Antibody Fv variants against Arabidopsis TCHQD

The target is the glutathione S-transferase TCHQD from Arabidopsis thaliana. The site is a mostly helical surface toward its C-terminus, rich in lysine and arginine.

Target sequence: MQLYHHPYSIDSQRVRLALEEKGIDYTSYHVNPITGKHMDPSFFRMNPNAKLPVFRNGSHIILDTIEIIEYLERIAEVSSGIEDATFNREVVEWMRKIREWESKLFTLAHIPDNRRLYVSKFLRMVVIARMAESPDLASAYHRKLREAYDTEDKLKDPGALRRSKDHLLRLLDEVETKLEGTTYLAGNEFSMADVMLIPVLARLSLLDLEEEYISSRKNLAEYWALVRRRPSYKKVIGRYFNGWRKYATLVKTWMFVRVRSLLRKY

The binder is an antibody Fv with a heavy chain (HC) and a light chain (LC).

Starting design: VH: EVQLVESGGGVVQPGRSLRLSCSASGFTFSSYWMNWVRQAPGKGLEWVAWISHAGTFTYYADSVKGRFTISRDNSKNTLFLQMDSLRPEDTGVYFCARMEDSYYDAFDIWGQGTPVTVSS VL: DIQMTQSPSSLSASVGDRVTITCRASQDIDNHLNWYQQTPGKAPKLLIYDASWLQSGVPSRFSGSGSGTDYTFTISSLQPEDIATYYCQQYMNYPLTFGQGTKLQIT

Co-folded model of the target and the binder:
């Protein structure tokens, strides 16, 4: 089983947490979307939306995060012969509810404009170069360009940013209330609902927003401290959010983008 | 001064019970996860249990699970370990330890320990 | 359970010597390792967290390094007050486990 992902991608973290919690072996391939590697024609043919993660088991390719998790549930059931009772209707309802919050707009609103615009310009130039190299994919690459401009327009809209924040606040309030009665989100046992939520909390931590969104909620704060102590969290998120790996990734990414821009070798 | 002081250790027969206490001072006790760590005579350290800052969550080493109960009273800045069905292998010094409120599961403040001897 | 094996179990060195203690995990712990000093008759003291980061107030002569399953603790110039037993502790998985300890003495 193969996973194409990036350690700082929310949906990549969700799939990796699911794999680790189920004890499923997989081969990890890092694809850094800031460098434009996800736009290479061979990867783009497999994944025309250029989104991470991409899950592969032999000839079977799955692109949707919830669909990947559902597939992993079926694999675990077949190999063990035991249905996982923690994967039920409430878990699926939580998974869909948590996915509805658009993390991309929220994240980009917290990045300095000069850095965001520099990377956005670089990625647009990469897409243009790929369209020239692979005319059979030009329509799909053009769609990616349009998405990039639409995102920039949303970032100029204070109403869109406020709605994204308000949506997150409502989600976390609902989570806070649920955690009053249970250890984990969908009961007293860890489930795929928690797998969907933990990367949201990790993103808030990465953006230095824990005090505003997490610490202000007593039950969520205790939950957050509890889940960070899981081996799956340490492998998937913790090792990349703490220590030298965070800075090494930042330095490598900026050097790559800077050198390629200066050499005009997109 | 940040300080942890254990009490309640002693000599008991196998199958009996002891209750250890740990009094905290010099820091906001309710903001930290607390632990018990033990050390058998002439041996290394063994983690026993932790408790979350509000007491909502607990976790135990397999060697003590079902016999020991960790608890806390934040109004009195006190951590407890109720030790039931004591065995000779539970003999040792029991340390109260503060877990750093971060990722690293590190014990940054320790008490001096209280001795527990389980022998017939 | 992740077993932590320290070597040597005891060590004698002179003041000013470089001292090296090793810690091996039974599986990959990815730098999820802390080091403690326990002076005779006293409680342990945290020296190093996350394999290589020095705790506040700890002298710069102490250092840690390593990766995967193999970790090293070093005292660059041994001082008389460094007489203690040293422990590594992993936090990759529960239960939290310690090495057996390395007793350091000065000749």
């Amino acid at each position: 089983m193969q996973l194409y992902h990036h350690p700082y991608s929310i949906d990549s973290q969700r799939v990796r947490l699911a794999l680790e919690e189920k004890g499923i072996d997989y081969t990890s391939y890092h694809v850094n979307p800031i460098t434009g590697k996800h736009m290479d024609p061979s990867f783009f043919r497999m994944n025309p939306n250029a989104k991470l993660p991409v899950f592969r088991n032999g000839s079977h390719i799955i692109l949707d995060t919830i669909e990947i998790i559902e597939y992993l549930e079926r694999i675990a059931e077949v190999s063990s012969g035991i249905e996982d009772a923690t994967f039920n209707r409430e878990v699926v309802e939580w998974m869909r509810k948590i996915r509805e919050w658009e993390s991309k707009l929220f994240t980009l609103a917290h990045i300095p404009d000069n850095r965001r615009l520099y990377v956005s310009k670089f990625l647009r130039m990469v897409v243009i170069a790929r369209m020239a190299e692979s005319p059979d994919l030009a329509s799909a690459y053009h769609r990616k360009l349009r998405e990039a401009y639409d995102t920039e327009d949303k970032l100029k809209d204070p109403g869109a940013l406020r709605r994204s924040k308000d949506h997150l606040l409502r989600l976390l309030d609902e989570v806070e209330t649920k955690l009053e009665g249970t250890t984990y989100l969908a009961g007293n046992e860890f489930s795929m609902a928690d797998v969907m939520l933990i990367p949201v909390l990790a993103r808030l931590s990465l953006l230095d927003l824990e005090e505003e969104y997490i610490s202000s909620r007593k039950n969520l704060a205790e939950y957050w401290a509890l889940v960070r102590r899981r081996p799956s969290y340490k492998k998937v998120i913790g090792r990349y959010f703490n220590g030298w790996r965070k800075y090494a990734t930042l330095v490598k990414t900026w050097m790559f983008v800077r050198v390629r821009s200066l050499l005009r070798k997109y | 001064e940040v300080q942890l002081v254990e009490s309640g250790g002693g000599v008991v027969q196998p199958g009996r019970s002891l209750r250890l206490s740990c009094s905290a001072s010099g820091f906001t006790f309710s903001s930290y996860w607390m632990n018990w760590v033990r050390q058998a005579p002439g041996k290394g350290l063994e983690w026993v249990a932790w408790i979350s800052h509000a007491g909502t969550f607990t976790y135990y080493a397999d060697s003590v699970k079902g016999r020991f109960t960790i608890s806390r009273d934040n109004s009195k800045n006190t951590l407890f370990l109720q030790m039931d069905s004591l065995r000779p292998e539970d003999t040792g010094v029991y340390f109260c330890a503060r877990m750093e409120d971060s990722y690293y599961d590190a014990f940054d403040i320790w008490g001096q320990g209280t001795p527990v001897t389980v022998s017939s | 359970d992740i077993q932590m094996t320290q070597s040597p179990s005891s060590l004698s060195a002179s003041v000013g010597d470089r001292v090296t203690i090793t810690c091996r995990a039974s599986q990959d712990i990815d730098n999820h390792l802390n080091w403690y000093q326990q002076t005779p008759g006293k409680a342990p003291k945290l020296l190093i967290y996350d394999a290589s980061w020095l705790q506040s107030g700890v002298p710069s002569r102490f250092s840690g390094s390593g990766s995967g399953t193999d970790y090293t603790f070093t005292i660059s110039s041994l001082q008389p007050e460094d007489i203690a037993t040293y422990y590594c502790q992993q936090y990759m998985n529960y239960p939290l486990t310690f090495g057996q300890g390395t007793k350091l003495q000065i000749t």

Numbering is sequential along each chain, and binder residues carry an HC or LC label. Every structure and every effect on binding described here comes from computation, with no experiment behind it.

In the starting model, HC CDR2 lies against target Glu222 and Leu226, while HC Trp33 covers target Ala225, Leu226 and Arg229. HC Asp105 forms salt bridges with target Arg229 and Lys234, and LC Asp30 with target Arg239 and Arg245. Each variant is built from and compared with the reference, meaning the best design so far.

Variant 1. For binding to the target, arginine in place of HC His53 is predicted to be detrimental. The histidine only grazes target Glu222, whereas the arginine forms a salt bridge with it and a hydrogen bond to the backbone of target Ala221. However, the backbone of HC Ala54 loses its bond to Glu222, and HC Trp33 leaves target Leu226. Fitting the long side chain may cost the surrounding interface more than the charge pair returns. The starting design remains the reference.

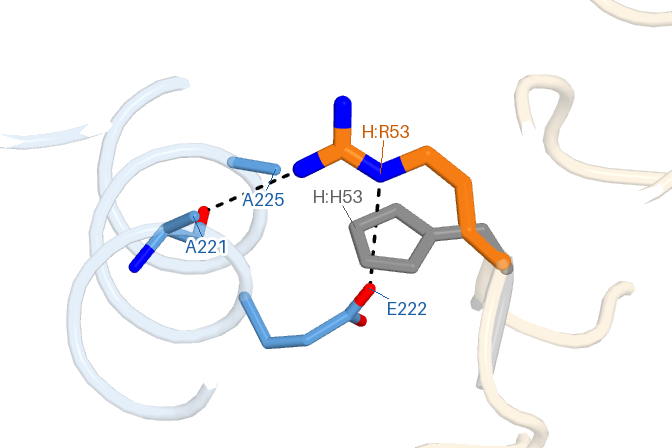
Arginine (orange) in place of HC His53 (gray), with target Ala221, Glu222 and Ala225 in blue. Throughout, dashed lines are the polar contacts of just the one model drawn; the discussion ignores those that don't recur across predictions.

Variant 2. Relative to the reference, serine in place of HC His53 strengthens the modelled association with the target. A marginal contact with target Glu222 becomes a hydrogen bond, and the other contacts hold. A small hydroxyl group seems able to reach this carboxylate without the disturbance that accompanies arginine. This variant becomes the reference.

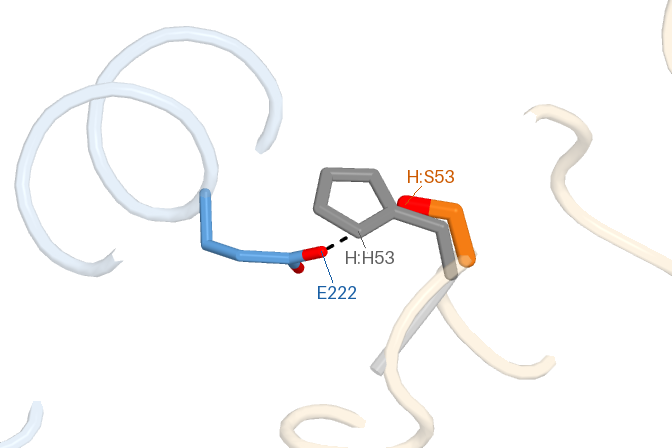
Serine in place of HC His53, beside target Glu222.

Variant 3. With glutamine in place of HC Tyr104 and tryptophan in place of LC His32, this variant is predicted to be a slightly weaker binder. The tyrosine brushes target Asn242, and the glutamine finds no lasting partner. The tryptophan keeps the histidine's contact with target Lys234 and extends to Gly238. Some contacts form elsewhere, but HC Ser53 loses its bond to target Glu222, and HC Tyr103 comes away from target Tyr233 and Lys234. These losses may tip the balance, though neither edit can be singled out. Neither is kept.

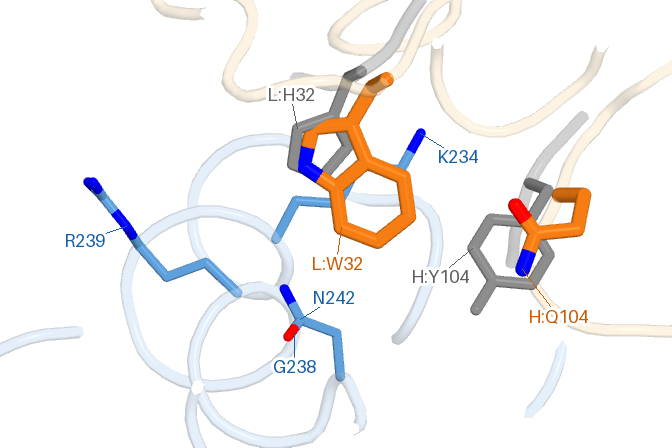
Tryptophan in place of LC His32 and glutamine in place of HC Tyr104, with target Lys234, Gly238, Arg239 and Asn242.

Variant 4. Computed for aspartate in place of both HC Tyr103 and LC His32: far weaker binding to the target. In the reference, both rings rest against target Lys234, and the tyrosine also meets target Tyr233, Gly238 and Asn242. The variant cannot be placed reliably on the target, so its contacts are unknown. Removing both rings may take away support that negative charge does not replace, even on a basic surface. The reference stands.

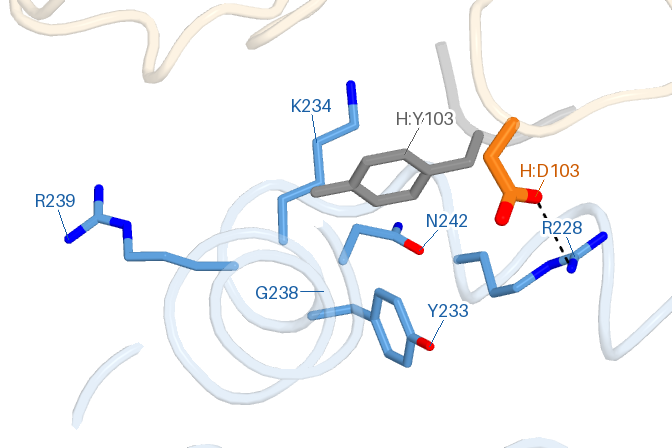
Aspartate in place of HC Tyr103, with target Arg228, Tyr233, Lys234, Gly238 and Asn242.

Variant 5. With glutamate in place of HC Trp33 and glutamine in place of HC Tyr103, the binder is expected to gain affinity over the reference. The glutamate trades the tryptophan's broad packing for a salt bridge with target Arg229. The glutamine gives up most of the tyrosine's contacts but stays against target Asn242 and bonds to it through its own backbone. HC Trp50 settles onto target Arg229 and HC Ala54 onto target Lys218. Target Glu222 gains a bond from the HC Thr56 backbone and loses the one from HC Ser53. The new charge pair plausibly helps, although the edits are not tested separately. Both are carried forward.

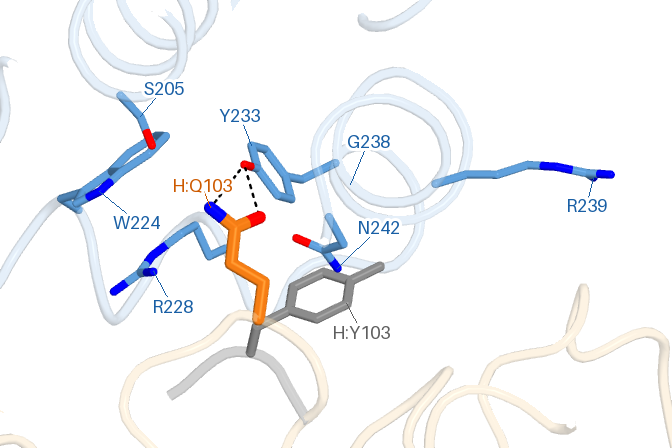
Glutamine in place of HC Tyr103, with target Arg228, Tyr233, Gly238 and Asn242.

Variant 6. In the calculation, glutamine in place of HC Met99 appears to be neutral. Both side chains sit at the very edge of contact with target Arg229, which may explain why the added polarity matters little. HC Gln103 exchanges its packing on target Asn242 for hydrogen bonds to the backbone of target Gly238 and Phe241, with no evident net benefit. The reference keeps methionine.

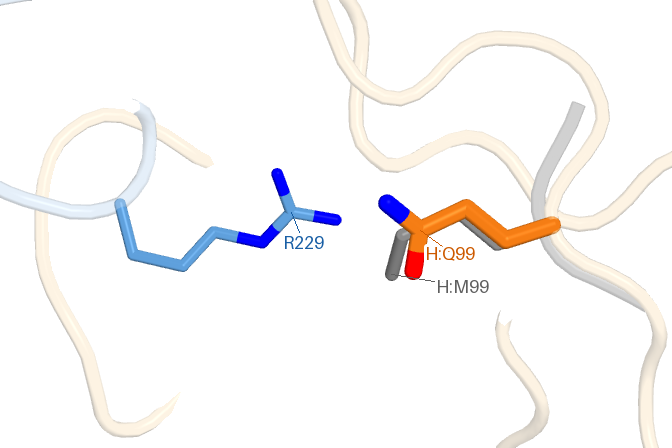
Glutamine in place of HC Met99, near target Arg229.

Variant 7. For binding to the target, isoleucine in place of HC Trp50 together with phenylalanine in place of LC Asn93 is predicted to be detrimental. The tryptophan lies against target Arg229, which the isoleucine hardly reaches. The phenylalanine meets target Pro231 just as the asparagine does. The binder shifts on the target, and although HC Phe57 gains contacts, HC Ser52 and HC Ala54 lose their hydrogen bonds to target Glu222. Loss of a broad aromatic face beside the arginine is a possible cause, but the bulkier LC residue could also contribute. Both edits are dropped.

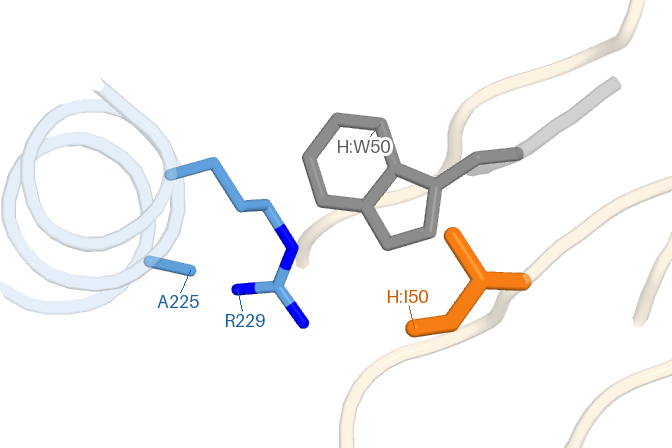
Isoleucine in place of HC Trp50, with target Ala225 and Arg229.

Variant 8. Relative to the reference, glutamate in place of LC Asp50 leaves the modelled association about the same. The aspartate has no stable contact with the target, while the longer glutamate reaches target Asn242. Meanwhile, LC Trp53 loses its packing against target Trp244, so gains and losses may cancel. The edit is not retained.

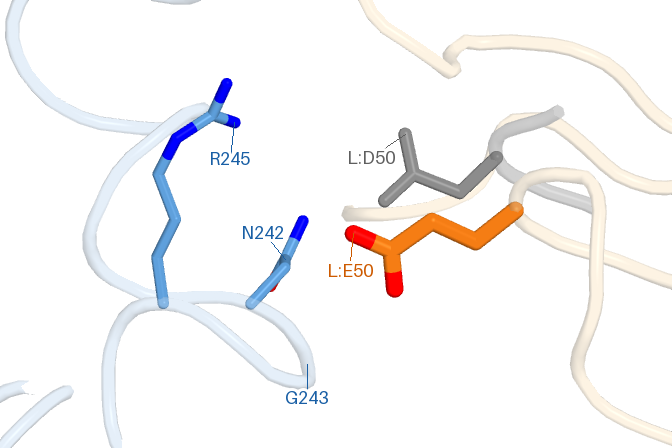
Glutamate in place of LC Asp50, with target Asn242, Gly243 and Arg245.

Variant 9. Built with tyrosine in place of HC Trp50 and serine in place of HC Ala54, this variant is predicted to be the weaker binder by far. In the reference, the tryptophan supports target Arg229, and the alanine fits against target Lys218 and Glu222 while its backbone bonds to the latter. No dependable arrangement emerges for the variant, so new contacts cannot explain the result. Both variants that replace HC Trp50 fare worse, which hints at a need for the large ring, but each includes a second edit. The reference is unchanged.

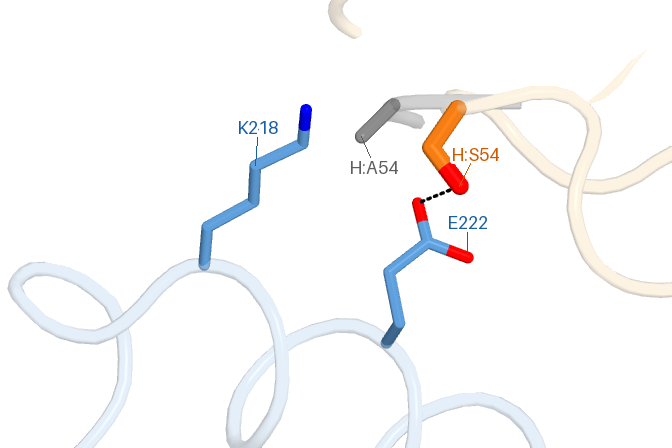
Serine in place of HC Ala54, with target Lys218 and Glu222.

Variant 10. Computed for serine in place of LC Asp30: essentially unaltered binding. The serine still rests on target Arg239 but cannot form the aspartate's salt bridge. Its neighbour LC Asn31 gains a hydrogen bond to target Arg245, which may compensate. Salt bridges exposed to water also often contribute little overall. The aspartate stays.

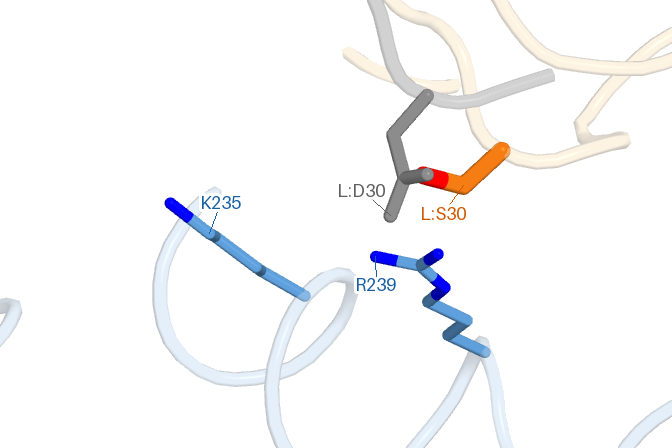
Serine in place of LC Asp30, with target Lys235 and Arg239.

Variant 11. With aspartate in place of HC Gln103, the binder is expected to show a gain in affinity over the reference. The glutamine's contacts with target Asn242 give way to a salt bridge with target Arg228 and a hydrogen bond to target Tyr233. These seem to outweigh a lost bond between LC Tyr94 and target Arg229. The same aspartate is present in variant 4, so that poor result probably reflects the accompanying LC Asp32 or the different background, which still has HC Trp33. This variant becomes the reference.

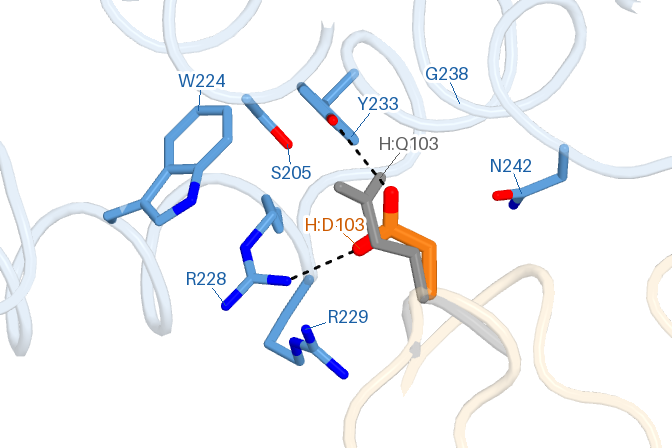
Aspartate in place of HC Gln103, with target Arg228, Arg229, Tyr233 and Asn242.

Variant 12. In the model, lysine in place of HC Phe57 appears to compromise binding. Both side chains lie against target Thr183, Glu222 and Leu226, and the lysine forms no salt bridge with the glutamate. A flexible, charged chain probably covers this partly nonpolar patch less well than a flat ring. HC Asp103 also loses its bond to target Tyr233. The phenylalanine is kept.

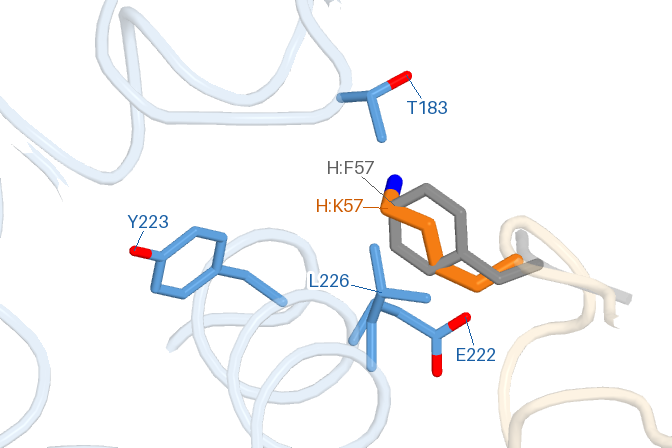
Lysine in place of HC Phe57, with target Thr183, Glu222, Tyr223 and Leu226.

Variant 13. For binding to the target, valine in place of HC Glu33 is computed to be detrimental. In the current reference, the glutamate forms salt bridges with both target Arg228 and Arg229. The short, nonpolar valine only skims Arg229, and HC Tyr59 loses its contact with that residue too. Because this edit is made alone, it supports a contribution from the glutamate in variant 5. The reference holds.

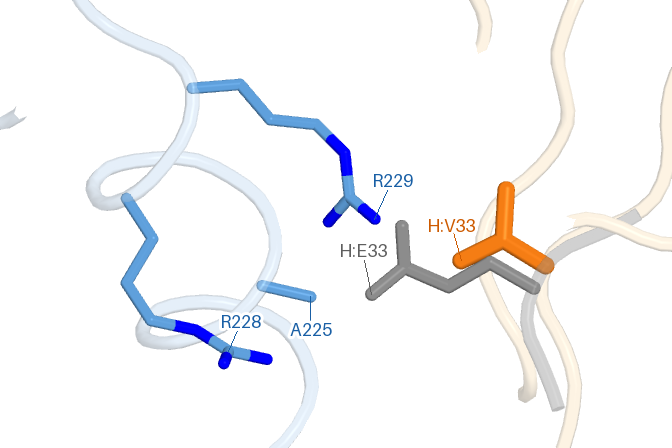
Valine in place of HC Glu33, with target Ala225, Arg228 and Arg229.

Variant 14. Relative to the reference, arginine in place of HC Thr56 with valine in place of LC Met92 does not appreciably alter the predicted association. The arginine keeps the backbone bond to target Glu222, loses the threonine's side-chain bond, and adds hydrogen bonds to target Asn219 and the backbone of target Leu179 and Thr182. The methionine packs against target Pro231 and Lys235, whereas the valine makes only glancing contacts. The edits may offset each other, or each may matter little. Neither is carried forward.

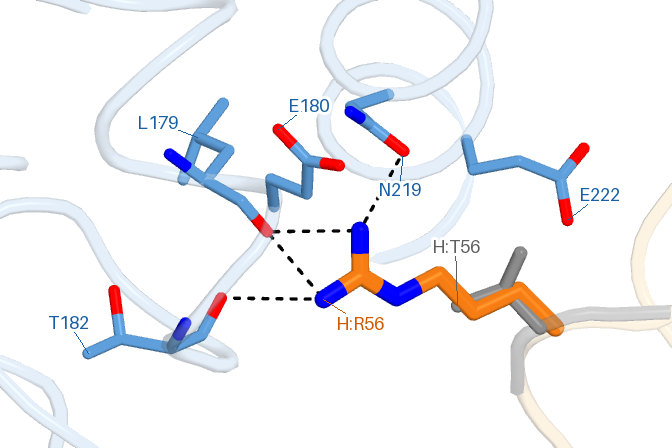
Arginine in place of HC Thr56, with target Leu179, Thr182, Asn219 and Glu222.

The best design overall is variant 11, with glutamate in place of HC Trp33, serine in place of HC His53 and aspartate in place of HC Tyr103. It is predicted to bind far better than the starting design, and its interface is modelled with moderate confidence.

Final design: VH: EVQLVESGGGVVQPGRSLRLSCSASGFTFSSYEMNWVRQAPGKGLEWVAWISSAGTFTYYADSVKGRFTISRDNSKNTLFLQMDSLRPEDTGVYFCARMEDSDYDAFDIWGQGTPVTVSS VL: DIQMTQSPSSLSASVGDRVTITCRASQDIDNHLNWYQQTPGKAPKLLIYDASWLQSGVPSRFSGSGSGTDYTFTISSLQPEDIATYYCQQYMNYPLTFGQGTKLQIT

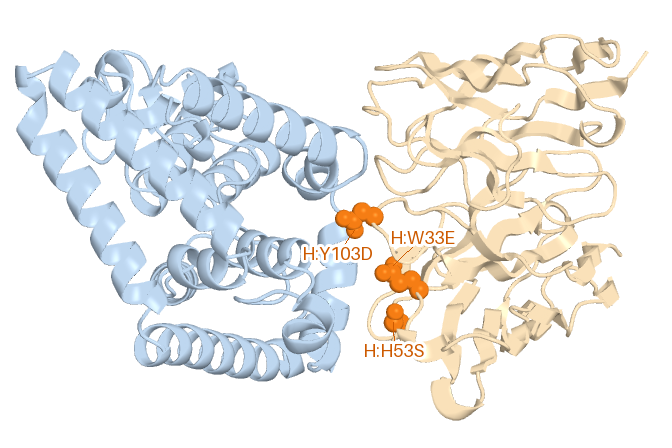
The final complex, with the target in pale blue, the binder in pale orange and the side chains that differ from the start as orange spheres.

For this target, the predictions favor carboxylates directed at its central basic residues: HC Glu33 at Arg228 and Arg229, and HC Asp103 at Arg228. HC Asp105 pairs with target Arg229 and Lys234, though it is never varied. Around target Glu222, they favor a compact loop offering hydroxyl and backbone hydrogen bonds, with serine preferred to histidine or arginine at HC position 53. They also favor aromatic cover, from HC Phe57 over target Leu226 and, less certainly, from HC Trp50 against target Arg229.

HC position 99 and LC positions 30 and 50 tolerate the edits tried without predicted gain. The models argue against positive side chains at HC positions 53 and 57, despite the nearby target glutamate, and against a small nonpolar residue at HC position 33. Replacing HC Trp50, HC Ala54 or LC His32 also calls for caution, although that evidence comes only from paired edits.